Point mutations in an antibody Fv designed against a YmaF family protein

The starting design was an antibody Fv, modelled with all three heavy-chain CDR loops and the first and third light-chain loops resting against strands and loops of a YmaF family protein. Every structure and outcome described here reflects a computational prediction of the interface, and none was measured in the laboratory.

Target sequence: MKMHHVHNYYNKTTFDQGHTHKMRGVTSYEIPTGNSHVHSYNGVTTVDRAHVHHYSGVTGPAIPLAGGGHTHEYQGPTTIDQGHCHHYKSLTGKEKATP

Starting design: VH: EVQLVESGGGLVQPGGSLRLSCAASGFTISDYLMNWVRQAPGKGLEWVGEITKLNGEDTTHYAESVKGRFTISRDDSKNSLYLQMNSLKTEDTAVYYCARFRYYYNSDEYDGGGKDPWGQGTTVTVSS VL: DIVMTQTPLSLSVTPGQPASISCKSSQSLQDSDGTNYLNWVLQKPGQSPQRLIYEASNRASGVPDRFSGSGSGTDFTLKISRVEAEDVGVYYCMQLLGARTFGQGTKLEIK

Here is the predicted structure of the unmutated complex.
Amino acid sequence: MKMHHVHNYYNKTTFDQGHTHKMRGVTSYEIPTGNSHVHSYNGVTTVDRAHVHHYSGVTGPAIPLAGGGHTHEYQGPTTIDQGHCHHYKSLTGKEKATP
Amino acid sequence: EVQLVESGGGLVQPGGSLRLSCAASGFTISDYLMNWVRQAPGKGLEWVGEITKLNGEDTTHYAESVKGRFTISRDDSKNSLYLQMNSLKTEDTAVYYCARFRYYYNSDEYDGGGKDPWGQGTTVTVSS
Amino acid sequence: DIVMTQTPLSLSVTPGQPASISCKSSQSLQDSDGTNYLNWVLQKPGQSPQRLIYEASNRASGVPDRFSGSGSGTDFTLKISRVEAEDVGVYYCMQLLGARTFGQGTKLEIK
């Protein structure tokens, strides 16, 4: 049986140029790294001030939670749009199994 | 420099309450899983609880020995972690550490593998 | 809670000799991707704990290569190939699969 999982994520970017954007999405399936796994992610922020930013990246390795399950750290910059970018750093939600 | 400093320990009677503080510097405390660990005199380490932020919401989990009596909280404006201890018992006597656990991360993932910060501890004595 | 049992509880070792510490868990610490959520930490006299090994076999940054971790599932071992005077202290295994629990500790002393 082949079982995979993904993580939902939701965060706000840094406040730059007088505004911020929200990021929401779902990661890829797990990508093995020998001793652990990571996930890739990409997406587009919410619209604010009549523009968006794109983002993409790879999470850190699995971080097991005391209540069970695990999360991943993700961080990076957005793309530059209208002369600026934003940054983000947060943790995903817990894993969600997919059939 | 990454640092954690605990404070607020002292002598308290059984049934009493005490609030411990942990001030973080050199990193943003809300970005990490933060923990309290205690060590009774002459004994081993005992995990007390964990706080983290998942999808913008704080999530806590506690050891069974303290569940319902202890509450972990975080004040992001002060970059500080707290442990509210109620209904204290003599068996809660210990040195209390706050810690940022890097044991979950690949050691070469970020800033050159600095040490996992543990504070130096604050002593709580529960005695009549 | 997952119970962690360390053996031995104390060791007295001549400098330059090997040491081995066993840690057994009451249930498997291996998750579905094969990761074993077992860490080893050292608390030197008068100091806060420090990480040695994470995920059963990976040395933390700055840890000498004379330290090695092995094992899977419920049985784990920390080995020191040649004990040095600076290695004295109490060694703990810790599981991270669920609510964190530590072994009882193994005190290492130099003969």

Binder residues carry the prefix H: (heavy chain) or L: (light chain), target residues carry none, and numbering is sequential along each chain. Each candidate was compared with the parent sequence, the best design up to that point.

In the starting model, both chains converged on the target segment from Ile63 to Gly67. H:Leu33 lay against Ile63 and Leu65, while H:Trp47, H:Glu50, H:His61, L:Ala99 and L:Arg100 surrounded Ala66. CDR-H2 also reached Tyr9, Tyr10 and Leu91, and H:Tyr32 hydrogen-bonded to Lys89. CDR-H3 touched Ile63 and Gln75, and CDR-L1 met Asn35, His37 and Pro64.

What the first candidate, H:Leu54Trp, produced was far weaker predicted binding. The CDR-H2 leucine had rested against Thr71 and Leu91, whereas the tryptophan variant could not be placed reliably on the target. The indole was probably too large for this site, although there were no dependable new contacts to confirm it. Leucine was retained.

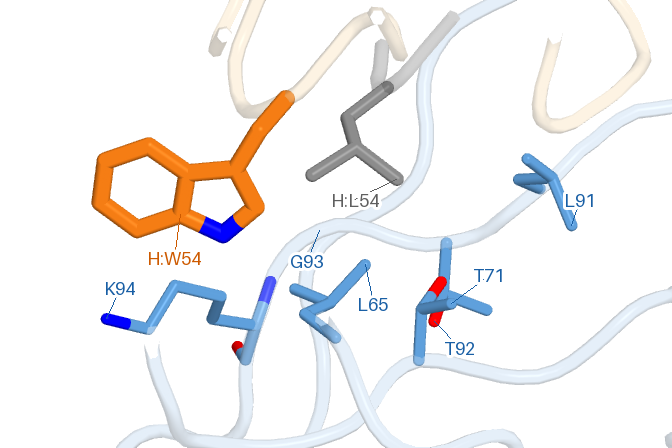
H:Leu54Trp, with the old side chain in gray, the new one in orange and target residues, including Leu65, Thr71 and Leu91, in blue. The close-ups each come from a single predicted structure, whose polar contacts are dashed; the text counts only contacts that most of the models share.

The net result of H:Asn55Gly, at the next position, was poorer modelled binding. Asparagine had contacted Tyr9 and hydrogen-bonded to the backbone of Tyr10 and Gly93. Glycine exchanged these for a main-chain hydrogen bond with Leu91, and H:Tyr103 gained contact with Ile63. Losing the side chain and making the loop more flexible may have outweighed those gains, and the mutation was dropped.

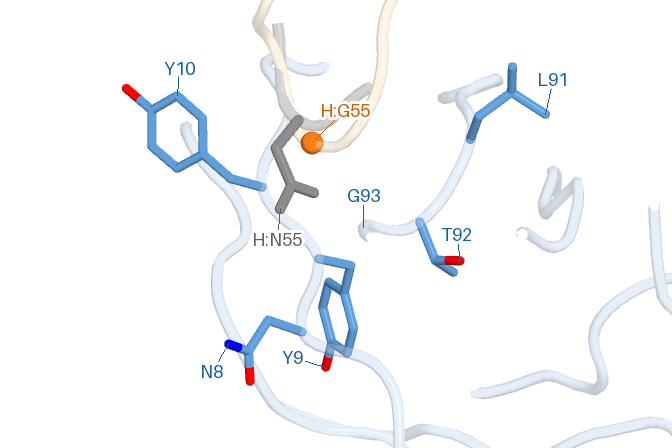
H:Asn55Gly among target residues Asn8 to Tyr10 and Leu91 to Gly93.

For H:Leu54His, the model expected binding to fall. Histidine touched Leu65, Leu91 and Lys94 but gave up Thr71, and the adjacent H:Asn55 lost its hydrogen bond to Gly93. Taken with the tryptophan result, this suggested that the largely nonpolar patch suited an aliphatic side chain better than a flat aromatic ring. The parent sequence stood.

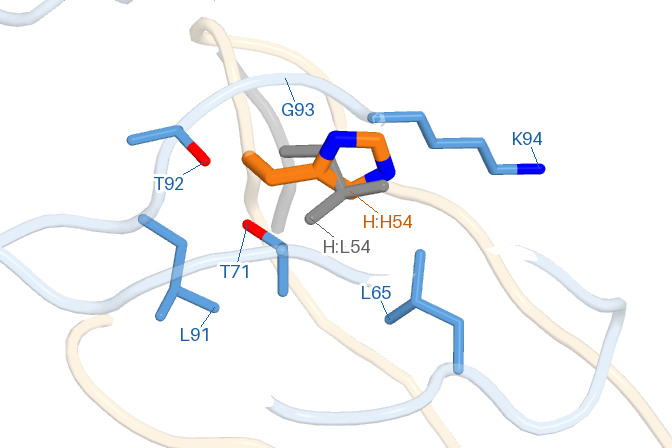
H:Leu54His beside target residues Leu65, Thr71, Leu91 and Lys94.

In CDR-H3, H:Tyr104Ser produced tighter predicted binding to the target. Tyrosine had leaned on Ile63; serine lay against Pro61 instead, and the neighbouring H:Tyr103 took up the Ile63 contact. A small residue plausibly let the loop settle more comfortably while leaving that hydrophobic side chain covered. This candidate became the parent sequence.

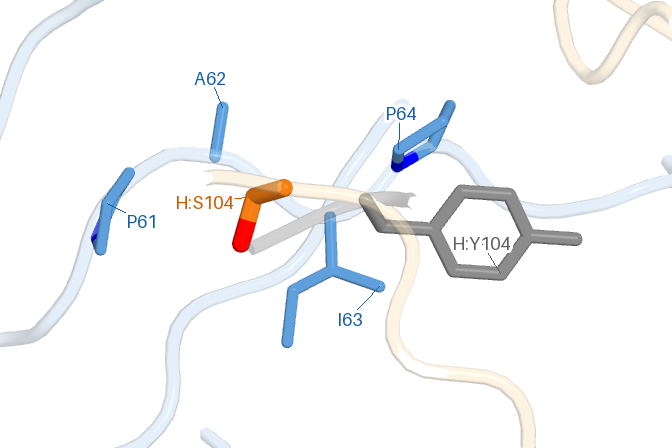
H:Tyr104Ser beside target residues Pro61 to Pro64.

The overall prediction for H:Tyr105Val was that binding was essentially unaffected. The tyrosine had rested on Pro61, which valine only grazed, and H:Leu54 lost a contact with Leu65. Aromatic rings often pair well with proline, but this pairing apparently contributed little. The mutation was not carried forward.

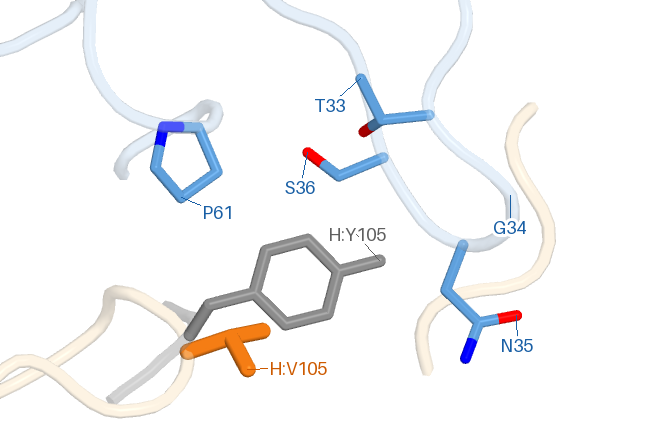
H:Tyr105Val near target residues Pro61 and Thr33 to Ser36.

With L:Leu97Ile, in CDR-L3, binding was expected to hold. Both isomers made only glancing contact with Leu65, so moving the branch point of the side chain presumably altered little that the target could sense. Leucine stayed.

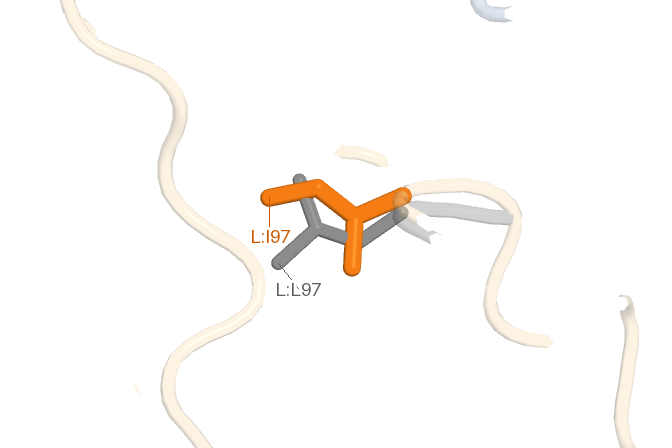
L:Leu97Ile, with no target residue close enough to be drawn.

The CDR-L1 mutation L:Thr35Ser left modelled binding about the same. Serine preserved the hydroxyl group and the hydrogen bonding to the Asn35 backbone, and also bonded to the backbone of Ser36. Elsewhere, H:Glu109 formed a salt bridge with Lys89, while H:Leu54 parted from Leu65 and H:Tyr103 from Ile63. The polar gains and nonpolar losses may have cancelled, and threonine was kept.

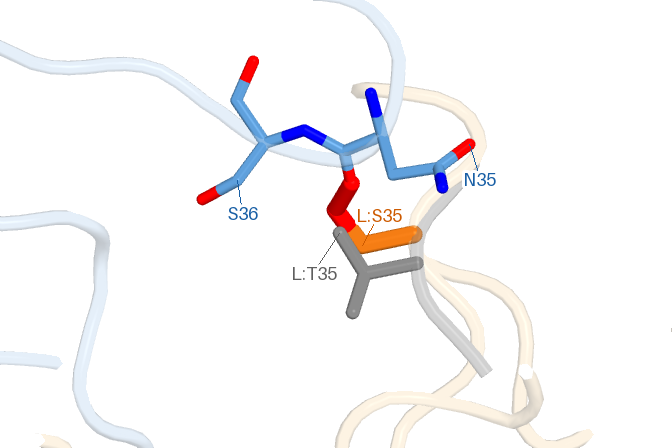
L:Thr35Ser beside target residues Asn35 and Ser36.

The upshot of H:Asn106Phe was improved predicted binding. This CDR-H3 asparagine had made no consistent contact, whereas phenylalanine spread across Thr59, Gly60, Glu73, Tyr74 and Gln75. Around it, H:Ser104 gained a hydrogen bond to Glu73, H:Arg102 replaced H:Tyr103 on Ile63, H:Leu33 met Leu65, and H:Tyr110 left Gln75. The ring probably helped by covering a broad patch, since backbone and the carbon portions of polar side chains can both support aromatic packing. The mutation joined H:Tyr104Ser in the parent sequence.

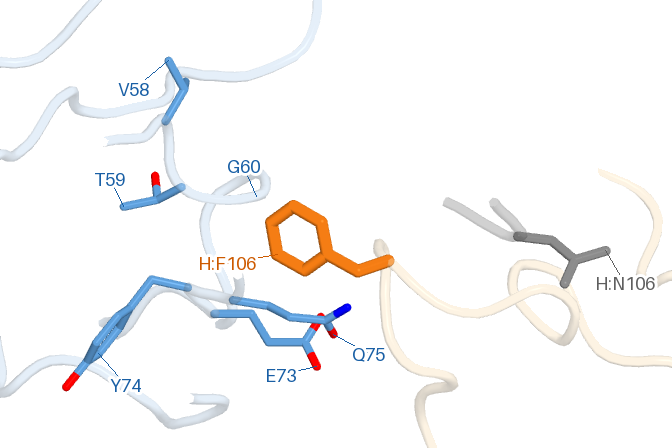
H:Asn106Phe near target residues Val58 to Gly60 and Glu73 to Gln75, with the old binder superimposed on the new pose.

For H:Thr52Val, in CDR-H2, the model anticipated little change in binding. Threonine and the similarly shaped valine each merely brushed Leu65 and Leu91, so replacing a hydroxyl with a methyl group brought no closer packing. H:Leu33 lost its contacts with Ile63 and Leu65 without evident cost. The candidate was set aside.

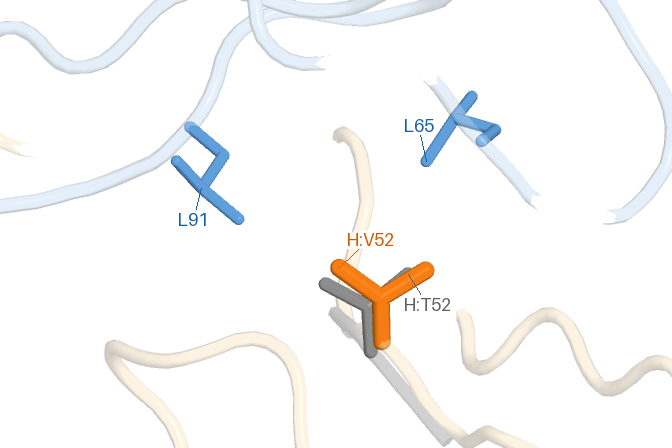
H:Thr52Val near target residues Leu65 and Leu91.

What the reversion H:Ser104Tyr produced was weaker computed binding. In the parent sequence, serine now hydrogen-bonded to Glu73 and Lys89; tyrosine lay against Ile63 and Glu73 but made neither bond, and the contacts of H:Asn55 also shifted. Serine had thus been preferred both with and without H:Phe106, which suggested that its small size mattered as well as its hydrogen bonds. It remained in place.

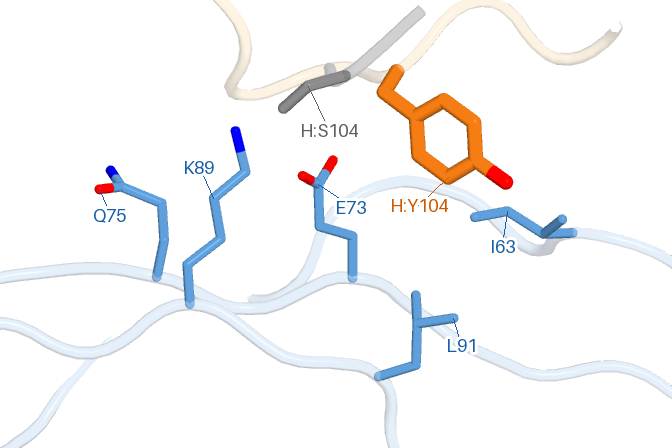
H:Ser104Tyr among target residues including Ile63, Glu73 and Lys89.

On balance, H:Tyr105Asn left predicted binding unaffected. Tyrosine had contacted Gly60 and Pro61 and bonded to Glu73 through its backbone, while asparagine had no persistent partner. H:Tyr32 and H:Leu33 also lost contacts, but H:Tyr103, H:Ser104 and H:Tyr110 gained others, possibly in compensation. As with valine, the ring appeared dispensable, though its removal offered no advantage and was not adopted.

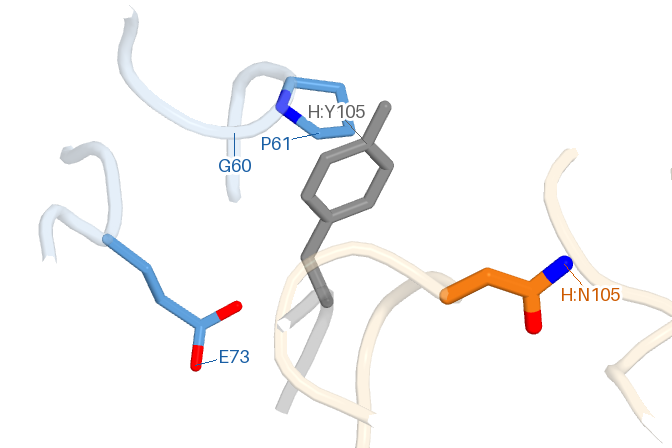
H:Tyr105Asn near target residues Gly60, Pro61 and Glu73.

For H:Asn55Ala, the model expected binding to rise. Alanine gave up the asparagine's hydrogen bonds to Tyr10 and Gly93, kept the Tyr9 contact and formed a main-chain hydrogen bond with Leu91. Glycine had made that same bond in an earlier background and fared worse, so the bond alone was an unlikely explanation. A methyl group may have been small enough to permit close backbone pairing while still touching Tyr9 and restraining the loop. The mutation entered the parent sequence.

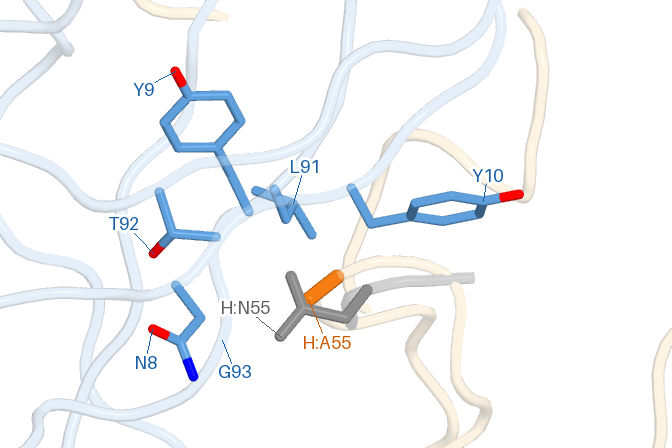
H:Asn55Ala among target residues including Tyr9, Tyr10, Leu91 and Gly93.

L:Leu29Val yielded much the same modelled binding as its parent. Neither residue at this CDR-L1 position engaged the target consistently. L:Tyr37 gained a hydrogen bond to the Ala62 backbone and L:Leu97 a contact with Pro64, but these indirect changes brought no clear benefit, and leucine was retained.

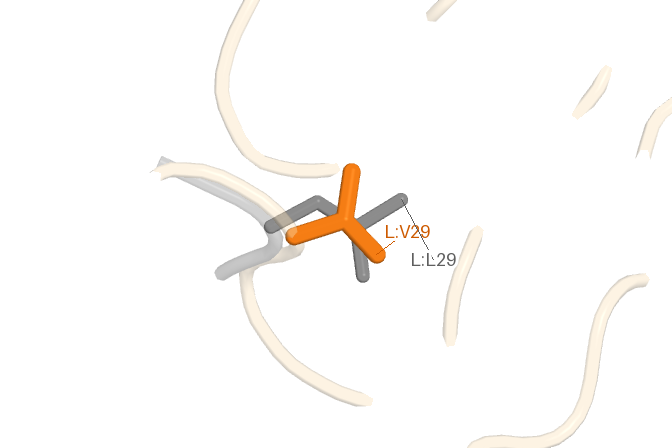
L:Leu29Val, with no target residue near enough to appear.

The net prediction for L:Asp33Leu was unchanged binding. Aspartate had lain against Ser36 and His37 and hydrogen-bonded to the histidine. Leucine could not make that bond but extended its contact to Asn35. Either the added packing offset the loss or the bond had been worth little, and the parent sequence was kept.

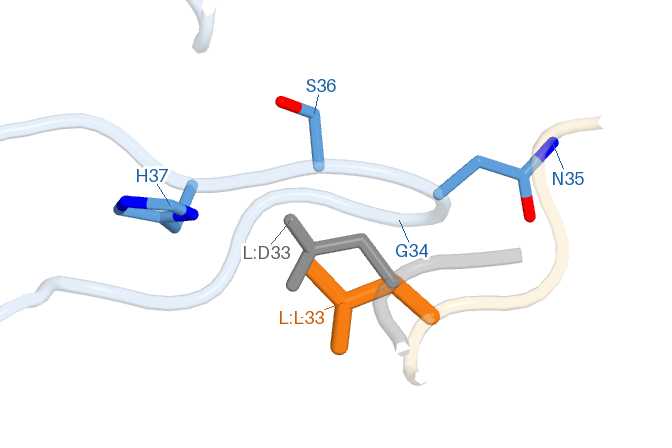
L:Asp33Leu beside the target loop from Gly34 to His37.

With H:Ala55Val, binding was expected to fall sharply. The Tyr9 contact and the main-chain bond with Leu91 both disappeared, leaving valine only skimming Asn8, Tyr10 and Leu91 to Gly93. Unlike alanine or asparagine, valine branches at the beta carbon, and bulk so near the backbone probably kept the loop from seating. Alanine was retained.

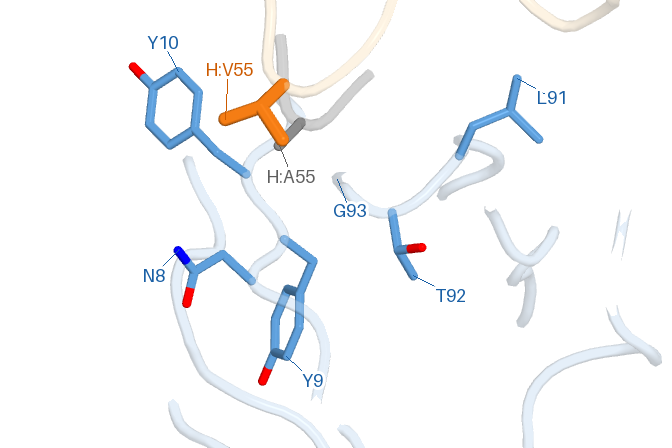
H:Ala55Val among target residues Asn8 to Tyr10 and Leu91 to Gly93.

In CDR-H1, H:Asp31Asn produced no appreciable change in predicted binding. Both side chains rested against Lys89, suggesting that a negative charge here added little despite the nearby lysine. The mutation was not taken forward.

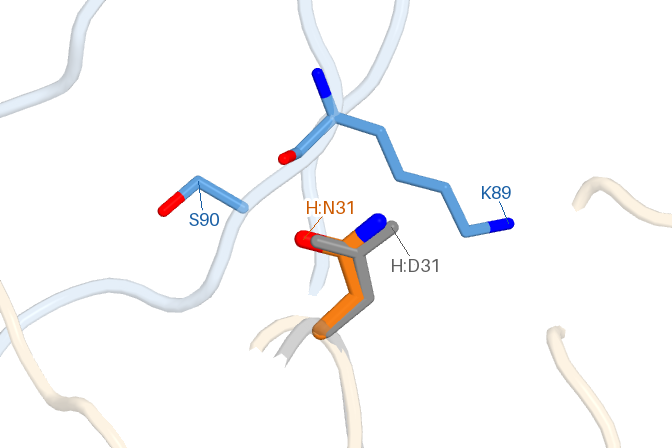
H:Asp31Asn beside target residues Lys89 and Ser90.

The outcome for L:Asp33Asn was computed binding on a par with the parent sequence. Asparagine kept the hydrogen bond to His37 and touched Asn35 and Ser36. In the heavy chain, H:Tyr32 gained packing against Lys89, while H:Leu33 left Leu65 and H:Phe106 left Gly60. With acidic, amide and aliphatic residues all faring alike, this light-chain position appeared permissive, and aspartate stayed.

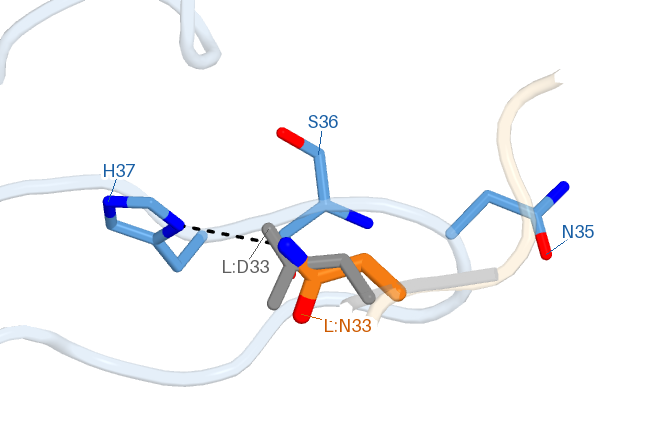
L:Asp33Asn beside target residues Asn35, Ser36 and His37.

For L:Arg100Phe, in CDR-L3, the model expected a large drop in binding. Arginine had hydrogen-bonded to the Pro64 backbone while lying against Ala66. Phenylalanine preserved the Ala66 contact, but its side chain had no donor to offer the proline carbonyl. The lost bond was the likeliest cause, although the changes in charge and shape may also have counted. The mutation was rejected.

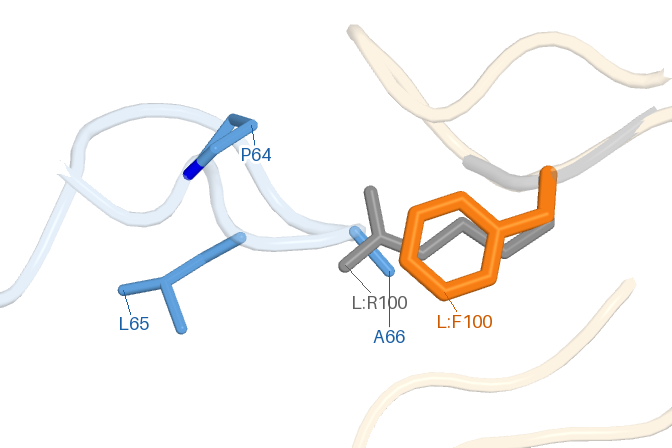
L:Arg100Phe beside target residues Pro64, Leu65 and Ala66.

The best design overall was H:Asn55Ala + H:Tyr104Ser + H:Asn106Phe. It was predicted to bind far better than the starting design, and its interface was modelled with confidence.

Final design: VH: EVQLVESGGGLVQPGGSLRLSCAASGFTISDYLMNWVRQAPGKGLEWVGEITKLAGEDTTHYAESVKGRFTISRDDSKNSLYLQMNSLKTEDTAVYYCARFRYSYFSDEYDGGGKDPWGQGTTVTVSS VL: DIVMTQTPLSLSVTPGQPASISCKSSQSLQDSDGTNYLNWVLQKPGQSPQRLIYEASNRASGVPDRFSGSGSGTDFTLKISRVEAEDVGVYYCMQLLGARTFGQGTKLEIK

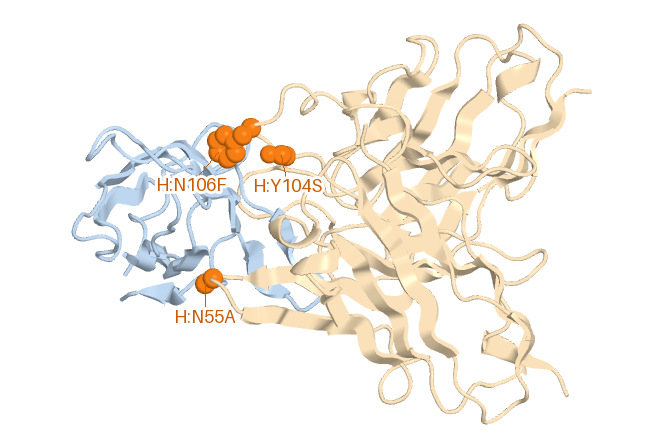
The whole final complex, with the target in pale blue, the binder in pale orange and the side chains that differ from the start as orange spheres.

Taken together, the predictions favoured a binder that held the target segment from Ile63 to Gly67 through nonpolar packing and hydrogen bonds to its backbone. L:Arg100 appeared important there as a donor to Pro64; H:Glu50 and L:Ala99 bonded to Ala66 but were never varied. In CDR-H2, the predictions favoured an aliphatic H:Leu54 against Leu65, Thr71 and Leu91, followed by a small H:Ala55 that touched Tyr9 and paired with the Leu91 backbone. In CDR-H3, they favoured a small, polar H:Ser104 within reach of Glu73 and Lys89, and an aromatic H:Phe106 over Thr59, Gly60 and Glu73 to Gln75.

The substitutions tried at H:Asp31, H:Thr52, H:Tyr105, L:Leu29, L:Asp33, L:Thr35 and L:Leu97 made little difference, even when they added contacts. The choices to avoid, according to the predictions, were tryptophan or histidine in place of H:Leu54, glycine or beta-branched valine in place of H:Ala55, a bulky tyrosine in place of H:Ser104, and a nonpolar ring in place of L:Arg100.